Nanobody design against a Pseudomonas aeruginosa cupin domain-containing protein

Target sequence: FSTACYMVSMDDASEEFPTFAHPGTEFLHLLEGELIYRHGNQLYPMQAGDSLTFDGEVPHGPEKLVKVPIRLLSIMNYGAD

Starting nanobody, numbered sequentially along the chain: QVQLQESGGGLVQAGGSLRLSCAASGRTVSRLTMGWFRQAPGKEREFVAAILAYGGSTYDADSVKGRFAISRDNAKNTVYLQMNSLKPEDTAVYYCAAREKNSPDLRDYEFDYWGQGTQVTVSS

The two are predicted to dock like this:
């Protein structure tokens, strides 16, 4: 199994994101800022202290950066390899 | 096809700073996910930092959090790794890597293009 831990920074409120998809499970924990996160057809408002865990194979990604800068912890568990 | 050339490596004292550069040709760096990896002798290659295509979101490995910063200069078609507060544990060959796919999957085998590496040595 492989697990990766990243500190993610997004500073531009006008940034547009492609839809992401990848193997494994993803955990996000928001440290600073506010954003709306999309997973499949669901939207999740997030503010500092909020977390999400989700299936990375379902299309996902930031929908809107509400208050920048965004700082978040991303942990990706890619499963068996 | 994309070609990458690293520069800026060298010998530095612990606590010091270096800035690595990765000059790209064949493709505009703003359309690539650009990353830095490092490999110390006897260890597996590990992720250091990346900047995603287009919007420029940055991802940093937890081990270099707060000490290293990746950045992009589109006018020079170059990506930088600013390394501060260097420790002997940062001693490694540093590689610039790139790929066209814009994804947060930053494992090394997801990158298509690689530079030849630049040595960074941090003395105690």

All structures and outcomes here are computed rather than measured, with each effect inferred by comparing predicted interfaces.

1. Q: In the binder's CDR2, G55 grazes target E15 and S57 hydrogen-bonds to it, while L106 in CDR3 rests on target Y6. What follows from G to S at position 55, S to M at 57 and L to F at 106? A: The variant is expected to enhance affinity and becomes the working design. M57 reaches target M10, F17, P18, F20 and P62, S55 meets F17, and F106 stays on Y6. Covering this nonpolar patch probably helps, though the three replacements share the credit.

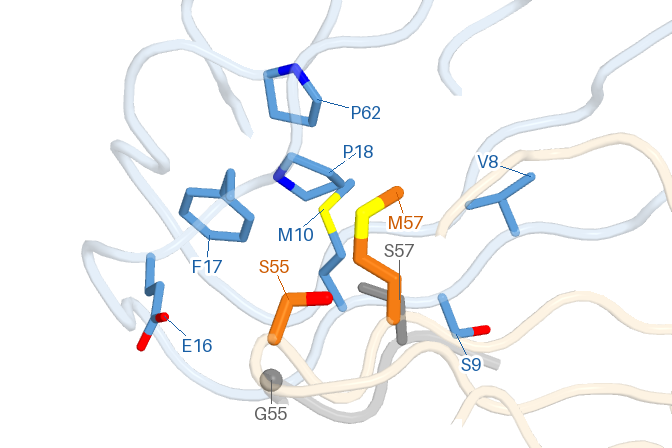
S to M at position 57 and G to S at 55 near target M10, F17, P18 and P62, with old side chains gray, new ones orange and target residues blue. In every panel, a dashed line is a polar contact in that particular model; the discussion ignores those that don't recur across predictions.

2. Q: Beside M57, binder T58 pairs backbones with target S9, and Y59 lies against target Y6 and V8. How do M to V at position 57, T to Y at 58 and Y to M at 59 fare? A: They are expected to reduce affinity sharply. Y58 adds a hydrogen bond to target D11, but V57 reaches only M10 and M59 only V8. The lost nonpolar packing seems to outweigh the new bond.

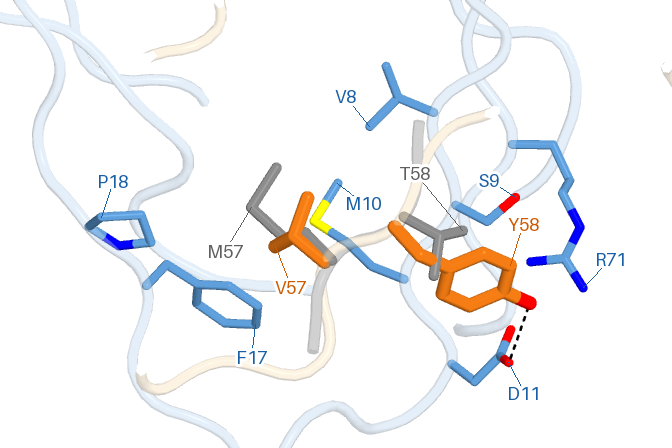
M to V at position 57 and T to Y at 58, with target S9, M10, D11 and F17.

3. Q: Binder S55 touches target F17, while T58 and Y59 lie along the target's Y6–S9 strand. What about S to G at position 55, T to D at 58 and Y to F at 59? A: A large reduction in affinity is expected. D58 and F59 keep their predecessors' contacts, but G55 has no steady partner and M57 leaves target P18. These small shifts do not readily explain so large a loss.

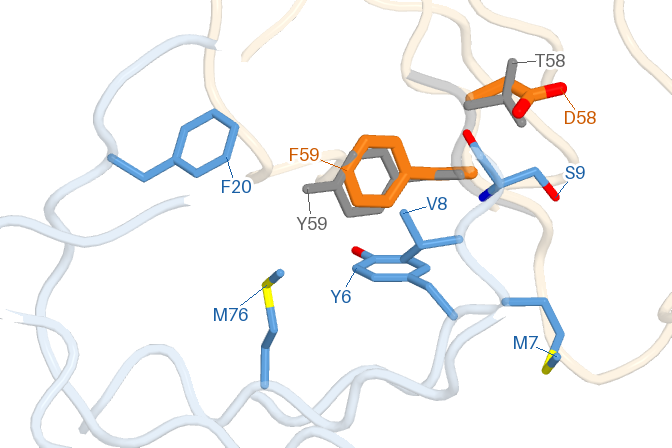
Y to F at position 59 and T to D at 58, beside target Y6 through S9.

4. Q: R107 in the binder's CDR3 leans on target Y78. What does R to W at position 107 do? A: It is expected to reduce affinity greatly. The variant cannot be placed reliably on the target, so its contacts are unknown. A rigid indole may fit poorly where a flexible, charged chain lay.

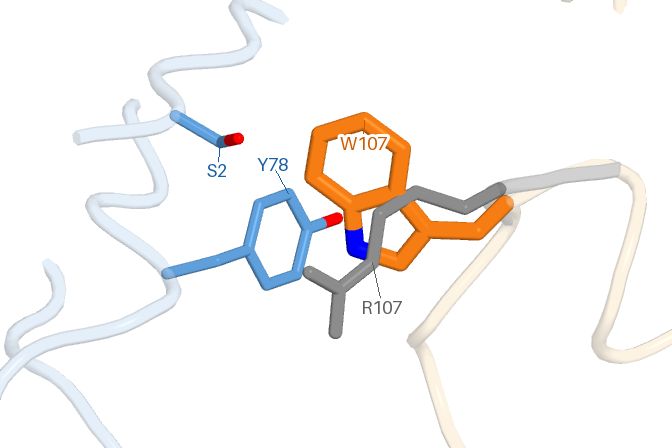
R to W at position 107, overlaid on the earlier pose, near target S2 and Y78.

5. Q: Binder Y59 and F106 both contact target Y6, and S103 brushes target F20. What comes of Y to F at position 59, S to T at 103 and F to Q at 106? A: Expected affinity falls steeply, and no dependable binding arrangement emerges. Polar glutamine may be a poor partner for the ring of Y6, but the other replacements could also contribute.

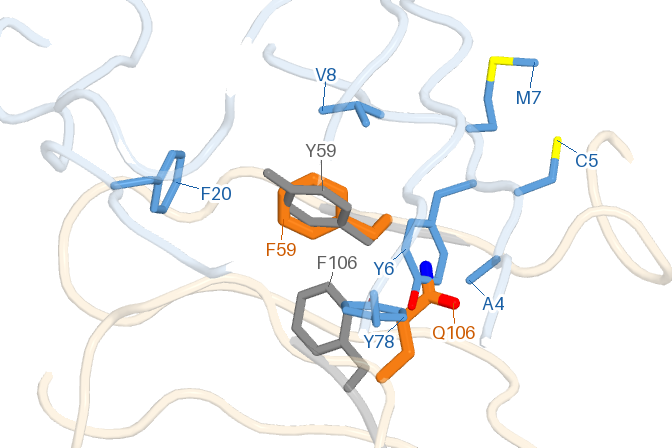
Y to F at position 59 and F to Q at 106, overlaid on the earlier pose, around target Y6, V8 and F20.

6. Q: Binder P104 nestles against target F20, H22 and M76, and its backbone hydrogen-bonds to Y78. How does P to R at position 104 turn out? A: This replacement is expected to reduce affinity by a wide margin. R104 gains a salt bridge to target E26 and a hydrogen bond to H60, but leaves H22. Binder D105 and R107 also lose target Y78, and M57 loses F17. Accommodating the long side chain probably unsettles the surrounding packing.

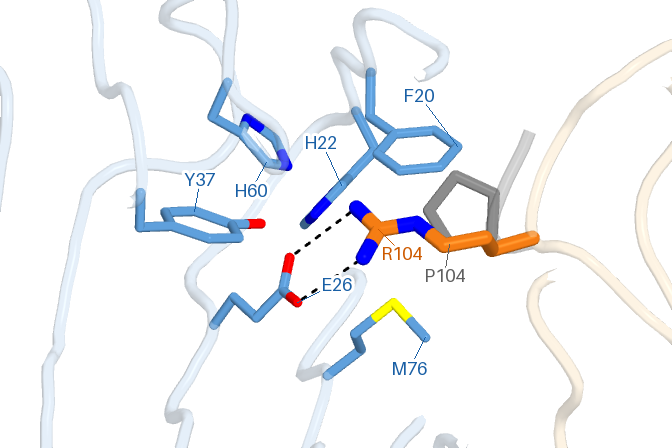
P to R at position 104, among target F20, H22, E26, H60 and M76.

7. Q: Binder S55 touches target F17, G56 skims S9, and M57 covers the nonpolar patch. What happens with S to K at position 55, G to H at 56 and M to A at 57? A: The set is expected to reduce affinity. K55 and H56 engage target E15, and K55 bonds to the E16 backbone, but A57 retains only F17 and binder L52 loses target F20. The polar gains apparently cannot make up for the exposed patch.

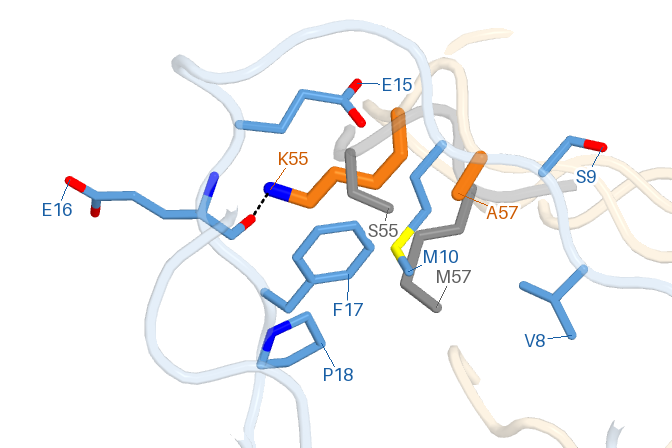
M to A at position 57 and S to K at 55, with target M10, E15, E16 and F17.

8. Q: Binder Y59 and F106 flank target Y6, with S103 at the edge of target F20. What results from Y to F at position 59, S to N at 103 and F to R at 106? A: Much lower affinity is expected, and the modelled placement is uncertain. A charge at 106 may suit Y6 poorly. However, F59 also appears in variants 3 and 5, so its missing hydroxyl is another suspect.

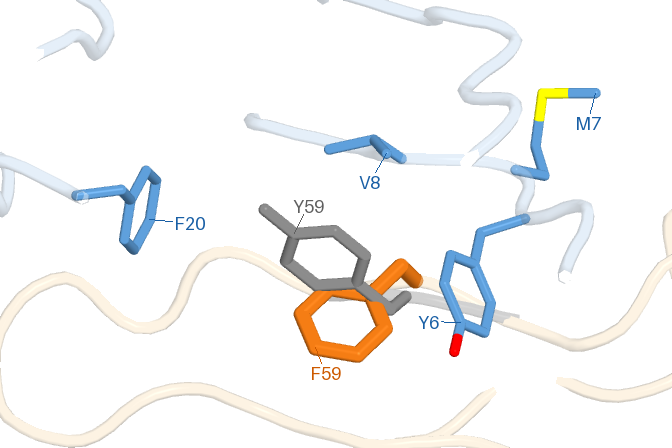
Y to F at position 59, overlaid on the earlier pose, beside target Y6, V8 and F20.

9. Q: Binder S55 meets target F17, G56 hardly reaches S9, and F106 sits on Y6. What is the effect of S to R at position 55, G to R at 56 and F to D at 106? A: Together they are expected to reduce affinity severely, with no trustworthy complex to inspect. Placing a carboxylate against target Y6 is a plausible cause, although the arginines cannot be judged separately.

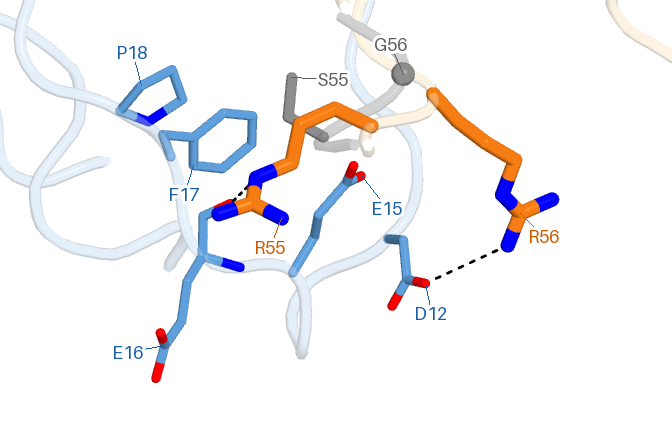
S to R at position 55 and G to R at 56, near target D12, E15, E16 and F17.

10. Q: Binder D105 rests against target Y78. Where does D to P at position 105 lead? A: It is expected to enhance affinity, and the working design adopts it. P105 stays on Y78, binder S103 settles against target F20, and the F106 backbone bonds to target Y6. P104 gives up H22 and its bond to Y78. Proline probably stiffens CDR3 in a useful shape while removing a charge from beside an aromatic ring.

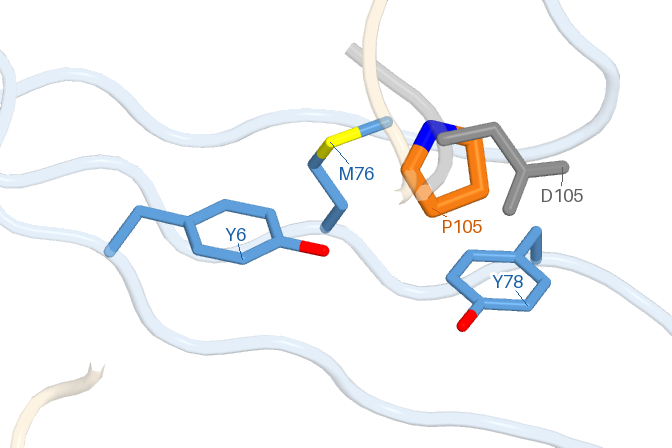
D to P at position 105, with target Y6, M76 and Y78.

11. Q: Binder L52 and M57 both contact target F20, while E110 in CDR3 has no lasting partner. What do L to P at position 52, M to P at 57 and E to L at 110 bring? A: A steep drop in affinity is expected, and the binder's position on the target is in doubt. Two prolines may distort CDR2 as well as shorten its nonpolar reach.

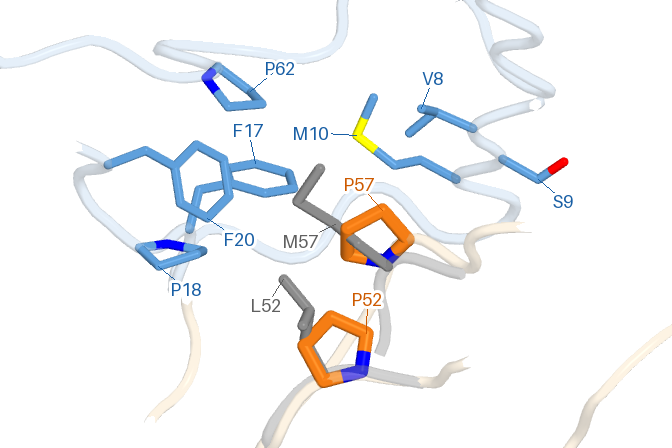
M to P at position 57 and L to P at 52, overlaid on the earlier pose, near target M10, F17 and F20.

12. Q: Binder A53 in CDR2 and R99 in CDR3 make no steady target contact, whereas M57 spans the nonpolar patch. How about A to G at position 53, M to P at 57 and R to M at 99? A: This variant is expected to reduce affinity substantially. P57 keeps target M10 and F17 but loses P18, F20 and P62. That likely matters, though G53 and M99, still without target partners, could alter the loops' shapes.

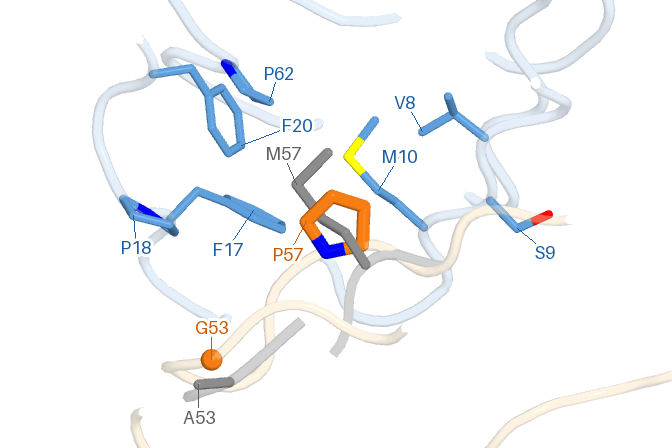
M to P at position 57 and A to G at 53, with target M10, F17, P18, F20 and P62.

13. Q: Binder R31 in CDR1 has no steady contact, G56 grazes target S9, and Y109 in CDR3 grazes target D81. What follows from R to S at position 31, G to R at 56 and Y to K at 109? A: The combination is expected to enhance affinity, so all three carry forward. R56 forms a salt bridge with target D11, touches D12 and bonds through its backbone to E15, while K109 meets D81. Binder S55 now bonds to target E15, M57 trades P62 for V8, and S31 stays clear. Matching positive charges to acidic loops is the likely benefit, which suggests that R56 alone does not explain variant 9.

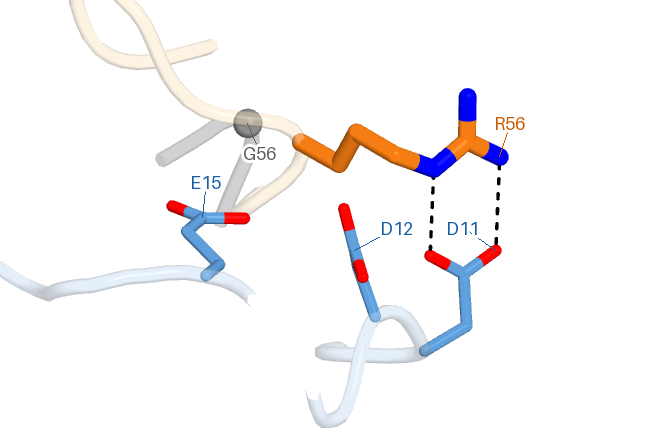
G to R at position 56, beside target D11, D12 and E15.

14. Q: Binder P104 contacts target F20 and M76, P105 contacts M76 and Y78, and F106 holds Y6. What happens with P to V at position 104, P to I at 105 and F to Y at 106? A: Reduced affinity is expected. V104 and I105 both reach target H22 and Y106 keeps its hold on Y6, but I105 leaves M76 and binder S103 leaves F20. With contacts so similar, the loss of proline rigidity is a possible explanation.

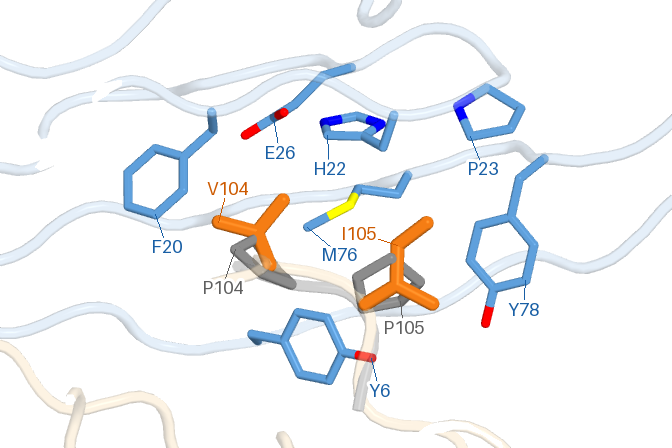
P to V at position 104 and P to I at 105, among target F20, H22, M76 and Y78.

15. Q: Binder M57 now lies across target V8, M10, F17 and F20. What does M to S at position 57 do by itself? A: It is expected to reduce affinity. S57 recovers its original hydrogen bond to target E15 but gives up all the nonpolar packing. This isolates methionine's value and suggests that covering the patch is worth more than that bond.

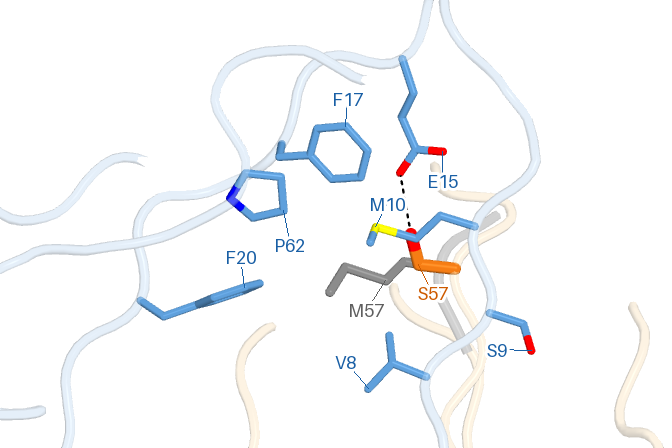
M to S at position 57, with target V8, M10, E15, F17 and F20.

16. Q: Binder Y54 in CDR2 brushes target E15, T58 pairs backbones with S9, and P104 contacts F20 and M76. How do Y to F at position 54, T to L at 58 and P to S at 104 fare? A: They are expected to reduce affinity, and the working design stands. F54 and L58 preserve the old contacts, while S104 keeps target M76 and swaps F20 for Y6. A looser, more polar CDR3 may be responsible, though no replacement is isolated here.

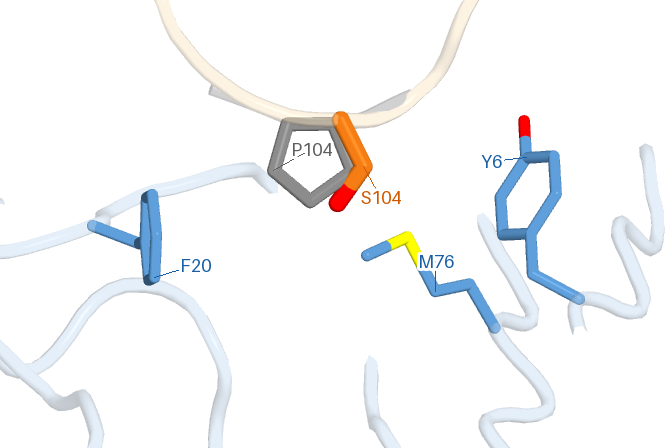
P to S at position 104, near target Y6, F20 and M76.

The best design is variant 13, which includes the replacements from variants 1 and 10. Its interface is confidently modelled, and it is expected to enhance affinity greatly over the starting nanobody.

Final sequence: QVQLQESGGGLVQAGGSLRLSCAASGRTVSSLTMGWFRQAPGKEREFVAAILAYSRMTYDADSVKGRFAISRDNAKNTVYLQMNSLKPEDTAVYYCAAREKNSPPFRDKEFDYWGQGTQVTVSS

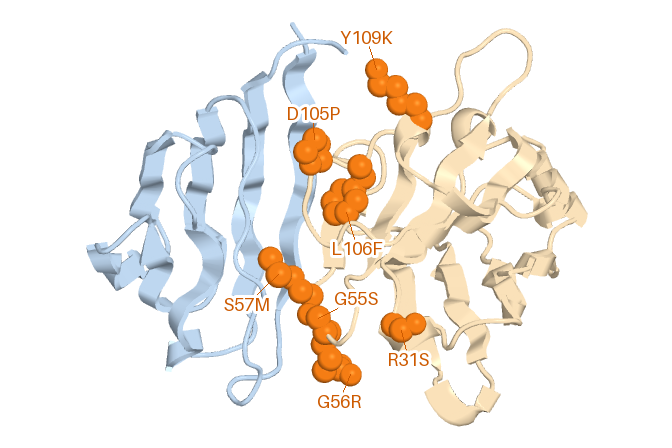
The whole final complex, with the target pale blue, the binder pale orange and side chains that differ from the start as orange spheres.

The predictions favor a binder that pairs its backbone with the target's C5–S9 strand, here through T58, D60 and D62, and surrounds target Y6 with the aromatic F47, Y59 and F106. Position 57 wants a long, flexible nonpolar side chain such as methionine for target V8, M10, F17 and F20, with binder L52 alongside. Compact, rigid prolines at 104 and 105 suit target F20, M76 and Y78. At the edges, positive side chains match the acidic loops: binder R56 faces target D11, and R107 and K109 face target D81, while binder S55 bonds to target E15.

The clearest things to avoid, by prediction, are serine at 57, arginine at 104 and tryptophan at 107. Other short residues at 57, polar or charged ones at 106, and replacements of T58 or Y59 also fare poorly, though only ever in combination. On this target, a new hydrogen bond or salt bridge is not expected to pay off when it costs nonpolar packing.